Engineer: The target is a phage tail protein from Enterobacterales, possibly a single domain of it, and the site is a largely helical patch of its surface.

The target sequence is: MTEKYNLKALKAALLKSDEHVIEVPMFGTKTFIRRLKAAELQANEDGMKGAIESGDMNEAARLNVELLLSCFTTPDGNRIPAASLPTVDELLAAHDNPTLVEAISTVKRHAVGTLEDAEKN

The starting design, a 68-residue minibinder, is: SEEERKREEGYRKFLEAVRAVEKENGIKFSDKDANDLELVALGYDSESPKFVEEMVEVAEKAVAYLRQ

In silico complex, binder last:
């Protein structure tokens, strides 16, 4: 089949991932966002379903803001410590809904690979 | 742009759902509750033919929660 198909090396290669960091203007400044992993999107979806079923829309809205905050990286793609980012409450207090909607939509489009038209700038 | 147009259409459908729930229940969502609902709506496909129906269901759950 192969000269020596290395299954251990294959497993490692299949698990290697790229953060897919892009530069996006958000909140009046230059930001860098990574692409959310499938497991992170699933966890957010599960939490959202629970909050919506209970009717607690504040909790559901906060989960979307948490997802957004988790996407920010340095230009080099390094994760930013939580202490260096605003809290959910601080972000909600600082911005109107259209601004927050646009930011969350951008990270979700990047997560599913539909942000290509926005990058043509 | 096409993306901006789609967002505006989705917002109109969202408002249609919210207004319908307000009328049916004889209430008016506060600005805060309406804002929370709008952020929640981001988890739904605004181009789906079921979007308005789904948002009505979500908003009805919000009404039930607020009345507890």
């Amino acid at each position: 089949m192969t000269e020596k198909y290395n299954l251990k090396a294959l497993k490692a290669a299949l698990l290697k991932s790229d953060e897919h960091v892009i530069e996006v203007p958000m909140f009046g400044t230059k930001t860098f966002i990574r692409r959310l992993k499938a497991a992170e999107l699933q966890a957010n979806e599960d939490g959202m379903k629970g909050a919506i079923e209970s009717g607690d829309m504040n909790e559901a809205a906060r989960l979307n803001v948490e997802l957004l905050l988790s996407c920010f990286t340095t230009p080099d793609g390094n994760r930013i410590p939580a202490a260096s980012l605003p809290t959910v409450d601080e972000l909600l207090a600082a911005h109107d809904n259209p601004t927050l909607v646009e930011a969350i939509s951008t990270v979700k489009r990047h997560a599913v690979g539909t942000l290509e038209d926005a990058e043509k700038n | 742009s096409e993306e901006e147009r789609k967002r505006e259409e989705g917002y109109r459908k969202f408002l249609e759902a919210v207004r319908a729930v307000e009328k049916e229940n004889g209430i008016k969502f506060s600005d805060k509750d309406a804002n929370d609902l709008e952020l929640v709506a981001l988890g739904y496909d605004s181009e789906s033919p079921k979007f308005v129906e789904e948002m009505v269901e979500v908003a009805e759950k919000a009404v039930a929660y607020l009345r507890q």

Analyst: The structures and the changes in binding are all computed by a model, not measured.

Engineer: Leu39, in the binder's second helix, rests against target Ala61, Asn97, Leu100 and Val101, with a backbone hydrogen bond to Asn64. Does L39I leave predicted binding intact?

Analyst: No, it is predicted to impair binding, so leucine stays. Isoleucine keeps the backbone bond and reaches target Ile104, but leaves Asn97 and Leu100, and binder Asn35 loses its backbone bond to target Asn97. Branching closer to the backbone may shift how the helix sits.

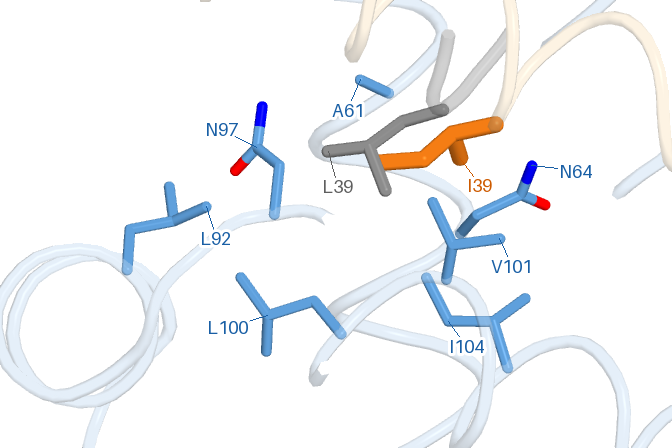
L39I with target residues including Ala61, Asn97 and Val101, the old side chain in gray, the new one in orange and the target's residues in blue. Dashes in these pictures mark polar contacts in a single prediction; a bond that most other predictions lack is treated as absent in the text.

Engineer: Binder Asn35 lies against target Asn97 as well as making that backbone bond. Give a verdict on N35T: tighter, looser or the same in the model?

Analyst: Looser in the model. Threonine still touches and hydrogen-bonds to target Asn97, but binder Asp36 and Glu38 lose their hydrogen bonds to target Asn58 and Asn97, respectively. The cost probably lies with those neighbours.

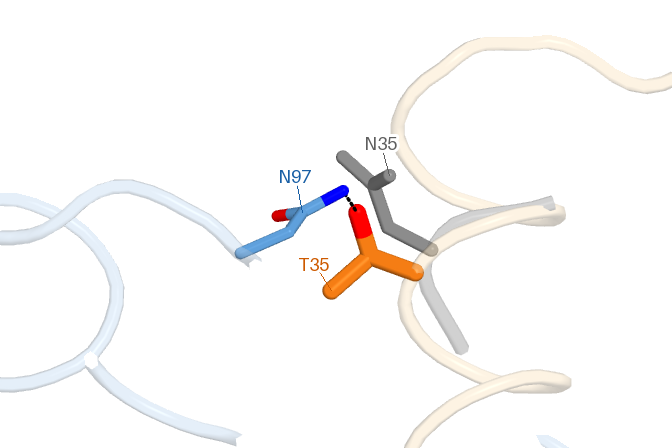
N35T beside target Asn97.

Engineer: Binder Leu37, also in the second helix, touches target Met57. Evaluate the effect of L37M on predicted affinity.

Analyst: Predicted affinity increases, and this mutant becomes the working design. Methionine meets the same Met57, while binder Val58 loses contact with target Ile52. The contacts don't explain the gain, though a flexible, unbranched chain may fit more comfortably.

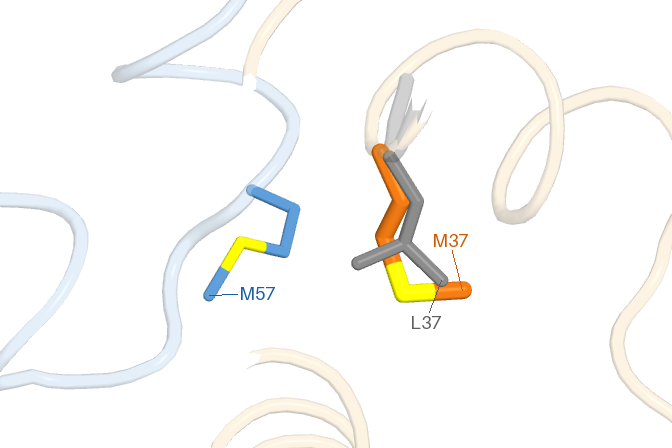
L37M beside target Met57.

Engineer: In the binder's third helix, Lys61 lies against target Glu53 and forms a salt bridge with it. Does modelled binding survive K61P?

Analyst: No, it is severely impaired, and the model finds no reliable placement for the binder. Proline removes the positive charge and lacks the backbone NH that a helix needs for hydrogen bonding. Either could contribute.

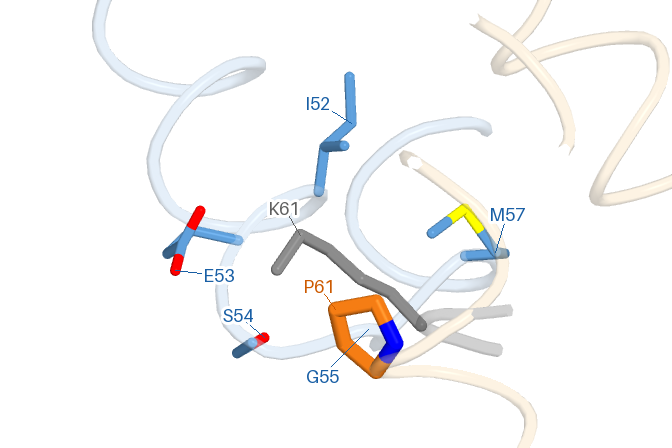
K61P laid onto the earlier design's pose, with target Ile52, Glu53 and Met57.

Engineer: The binder's new Met37 sits against target Met57. What is the predicted verdict on M37F?

Analyst: Much looser. Phenylalanine still touches Met57, so the contacts alone don't account for it. Leucine, methionine and phenylalanine are all hydrophobic, which suggests that shape matters here and a rigid ring fits poorly.

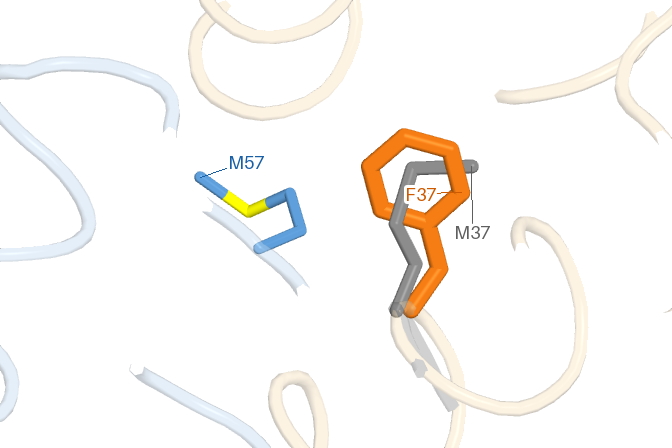
M37F next to target Met57.

Engineer: Val40, in the binder's second helix, nestles among target Met48, Ile52, Met57 and Ala60. How does V40K affect computed affinity?

Analyst: Computed affinity falls sharply, and no convincing complex emerges. Lysine probably brings too much length, along with a charge that is costly to bury in a hydrophobic patch.

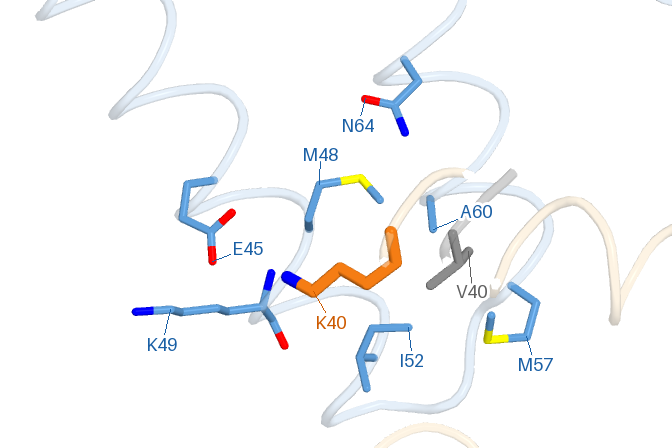
V40K among target residues including Met48, Ile52, Met57 and Ala60.

Engineer: Tyr65, in the binder's third helix, touches target loop residues Gly55 and Asp56 and hydrogen-bonds to the aspartate. Does Y65R leave predicted binding intact?

Analyst: Yes, and the prediction improves, so Y65R joins L37M in the working design. Arginine keeps the loop contacts, forms a salt bridge with target Asp56 and hydrogen-bonds to the backbone of Ser54. Its positive, hydrogen-donating tip seems well matched to this acidic spot.

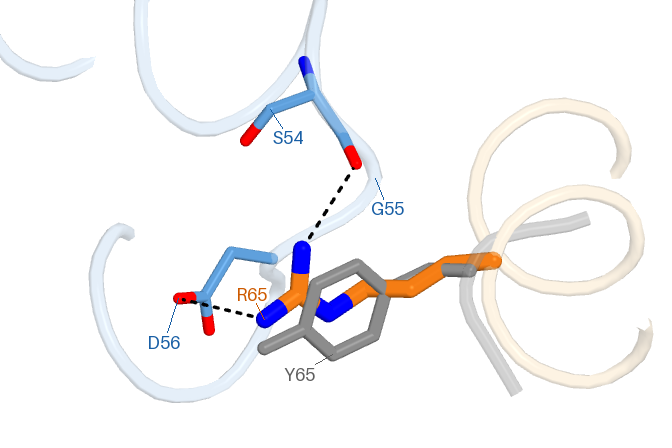
Y65R with target Ser54, Gly55 and Asp56.

Engineer: Arg7, in the binder's first helix, sits near another positive charge, target Arg109. Is R7E modelled as tighter, looser or the same?

Analyst: Far looser in the model. Glutamate does form a salt bridge with target Arg109, but it also lies near the negative Glu102. The reversal apparently trades one repulsion for another, although that may not explain so large a loss.

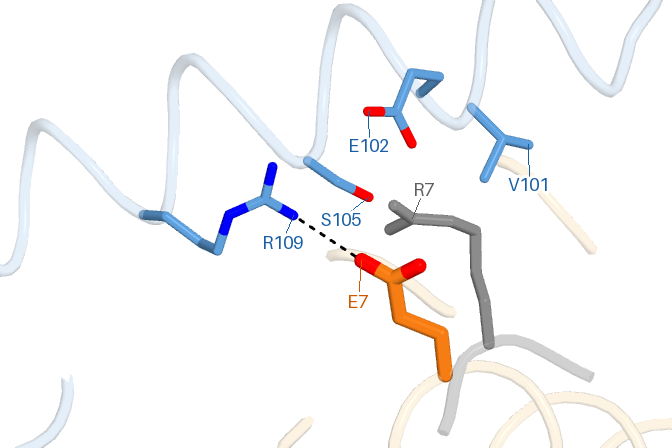
R7E with target Val101, Glu102, Ser105 and Arg109.

Engineer: Binder Val40 now contacts target Met48, Ile52, Ala60 and Ala61. Evaluate the expected effect of V40D on affinity.

Analyst: Expected affinity drops steeply, with no dependable bound arrangement. Both a long positive residue and a short negative one fare badly here, which points to a need for nonpolar character.

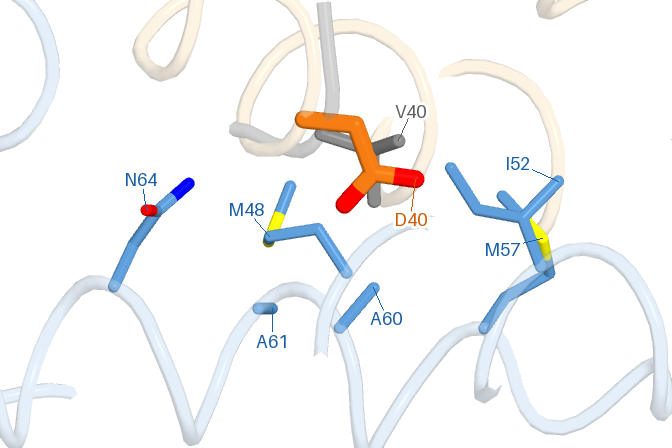
V40D among target residues including Met48, Ile52, Ala60 and Ala61.

Engineer: Glu38, in the binder's second helix, hydrogen-bonds to target Asn97 and leans on Val101. Does predicted binding hold up with E38M?

Analyst: No, it is predicted to weaken greatly. Methionine keeps the contact with target Val101, which binder Leu39 now touches too, but the bond to target Asn97 is gone. In this working design, hydrophobic contact seems a poor replacement for glutamate's polar end.

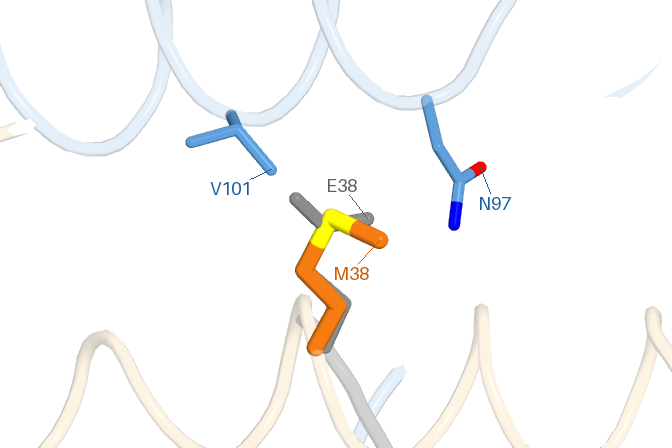
E38M with target Asn97 and Val101.

Engineer: Back at binder Lys61 and its salt bridge to target Glu53, what is the computed verdict on K61L?

Analyst: Much looser, and the binder's position becomes uncertain. Leucine suits helices, so backbone disruption is unlikely to be the whole story at this position. What it shares with proline is the loss of the charge pair, the likelier common cause.

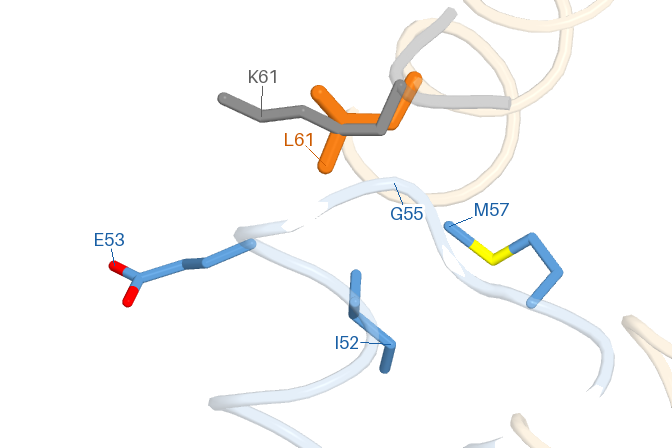
K61L with target Ile52, Glu53, Gly55 and Met57.

Engineer: Leu42, in the binder's second helix, presses against target Val101 and Ile104. What does L42K do to predicted affinity?

Analyst: Predicted affinity decreases heavily, and the model cannot settle on a complex. Those nonpolar target side chains presumably offer nothing to compensate for stripping water from a charged lysine.

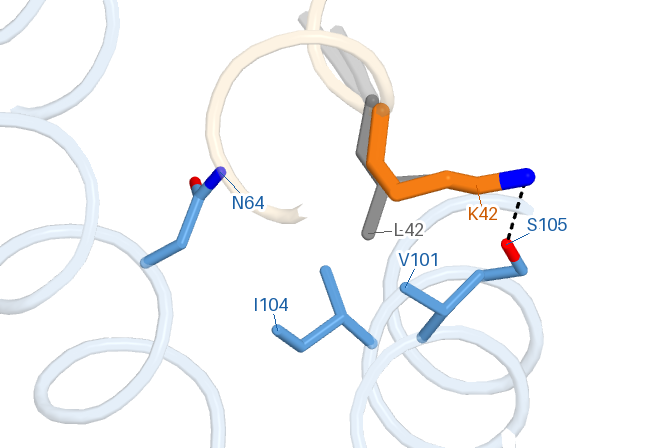
L42K with target Asn64, Val101, Ile104 and Ser105.

Engineer: Binder Glu38 still bonds to target Asn97 and touches Val101. Does E38N leave modelled binding intact?

Analyst: No, modelled binding is badly impaired. Asparagine is polar but shorter and uncharged, and it only grazes those residues. As with methionine, the present working design seems to miss the hydrogen bond or the charge.

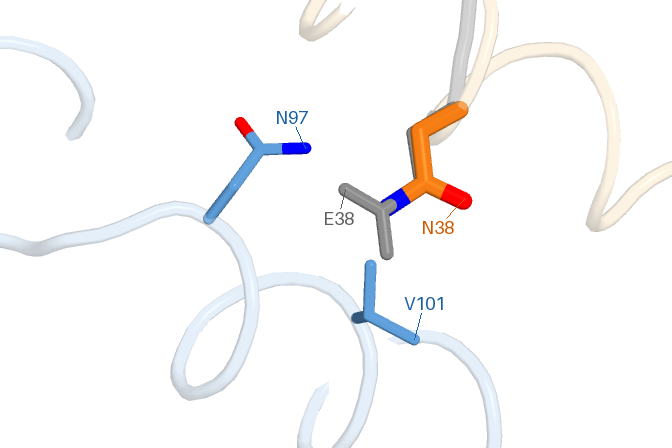
E38N with target Asn97 and Val101.

Engineer: Glu3, in the binder's first helix, just brushes target Arg109. Is E3R predicted to be tighter, looser or the same?

Analyst: About the same, so it is not carried forward. Arginine gains a salt bridge with target Glu102 but lies against the like-charged Arg109. Attraction and repulsion may roughly cancel.

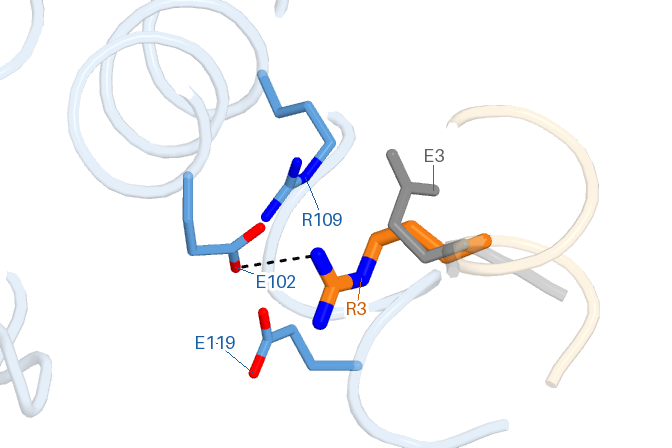
E3R with target Glu102, Arg109 and Glu119.

Engineer: Binder Arg65 touches target Gly55, pairs with Asp56 and bonds to the Ser54 backbone. Evaluate the effect of R65Q on computed affinity.

Analyst: Computed affinity decreases. Glutamine retains only the contact with target Gly55. That supports the idea that arginine's reach and charge are what make it useful here.

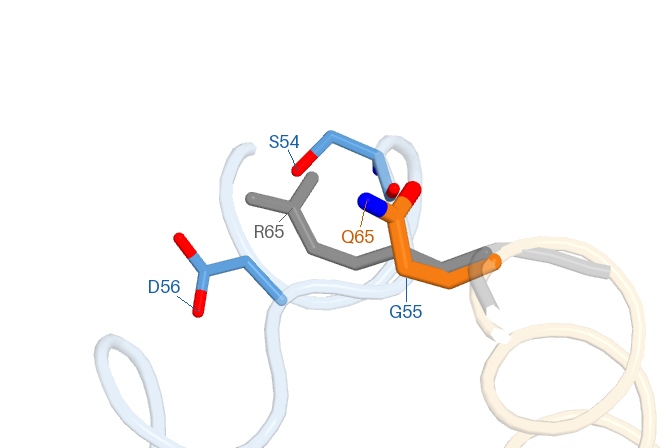
R65Q with target Ser54, Gly55 and Asp56.

Engineer: Val58, in the binder's third helix, rests on target Met57. Is predicted binding preserved with V58W?

Analyst: No, it is predicted to be far weaker, with no trustworthy docking. Tryptophan is hydrophobic but much bigger than valine, and there is probably no room for it.

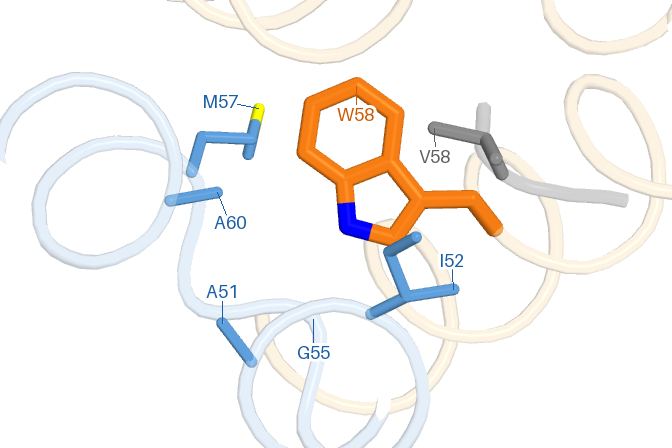
V58W with target residues including Ile52, Met57 and Ala60.

Engineer: Return to binder Leu42, against target Val101 and Ile104. What is the model's verdict on L42A?

Analyst: Tighter in the model, and L42A enters the working design. Alanine keeps those contacts and adds a backbone hydrogen bond to target Ser105. Binder Val40 also gains a backbone bond to target Asn64, and binder Val58 regains target Ile52. The smaller side chain may let the helix settle closer, which would benefit several positions.

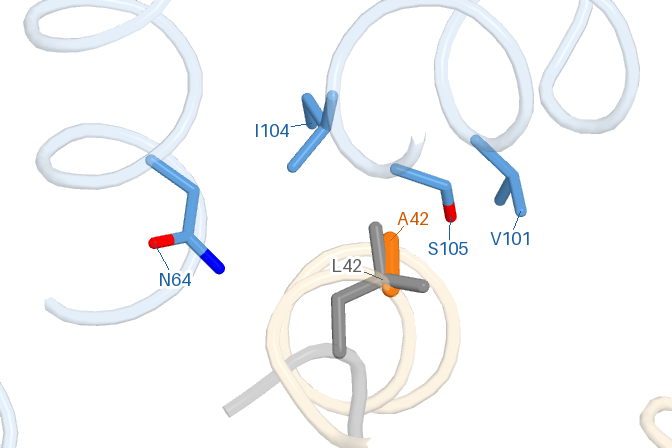
L42A with target Asn64, Val101, Ile104 and Ser105.

Engineer: Asp36, in the binder's second helix, contacts target Met57, Asn58 and Ala61 and hydrogen-bonds to Asn58. How does D36N affect predicted affinity?

Analyst: It has no discernible effect on predicted affinity, and aspartate stays. Asparagine touches the same residues without the hydrogen bond, suggesting that neither that bond nor the charge contributes much.

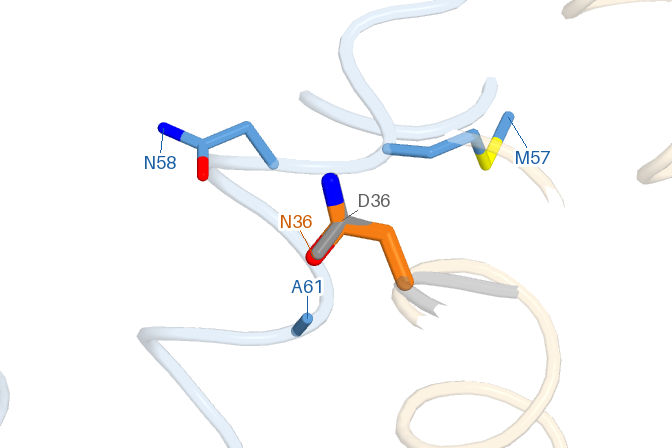
D36N with target Met57, Asn58 and Ala61.

Engineer: With Ala42 in the binder, its Glu38 touches target Asn97 and Val101 and still bonds to Asn97. Does E38N leave predicted binding intact on this background?

Analyst: Yes, the prediction is essentially untouched, though the working design keeps glutamate. Asparagine again scarcely reaches either residue, so its own contacts don't explain why the earlier large penalty disappears. The backgrounds differ only by L42A, whose added backbone bonds may make the interface less dependent on binder Glu38.

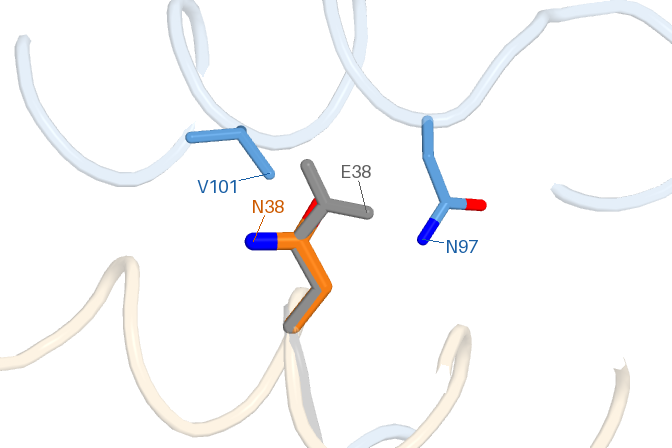
E38N shown alongside target Asn97 and Val101.

Engineer: Which design comes out best overall?

Analyst: L37M+Y65R+L42A. It is predicted to bind far better than the starting design, and its interface is modelled with confidence.

Its sequence is: SEEERKREEGYRKFLEAVRAVEKENGIKFSDKDANDMELVAAGYDSESPKFVEEMVEVAEKAVARLRQ

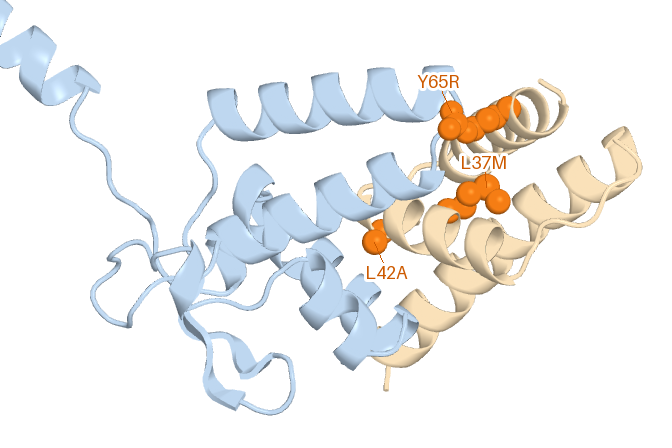
The whole final complex, with the target in pale blue, the binder in pale orange and the side chains that differ from the start as orange spheres.

Engineer: What does this target want from a binder?

Analyst: The predictions favor a hydrophobic face of modest-sized side chains on the binder's second and third helices. Binder Val40 sits among target Met48, Ile52, Ala60 and Ala61, while a flexible methionine at binder position 37 and a compact valine at 58 meet target Met57. Leucine is preferred to isoleucine at binder position 39, and alanine to leucine at 42, facing target Val101 and Ile104.

Beside that face, they favor positive residues opposite acidic ones: binder Lys61 with target Glu53, and binder Arg65 with target Asp56. Binder Asn35 and Glu38 supply hydrogen bonds to target Asn97, although asparagine serves about as well at binder position 38 once alanine occupies 42.

On the binder, the predictions argue against charge at 40, lysine at 42, bulky rings at 37 or 58, and losing the positive charge at 61 or 65. They also give no reward for charge reversals at 3 or 7, where pairing with either target Glu102 or Arg109 brings the side chain close to the other.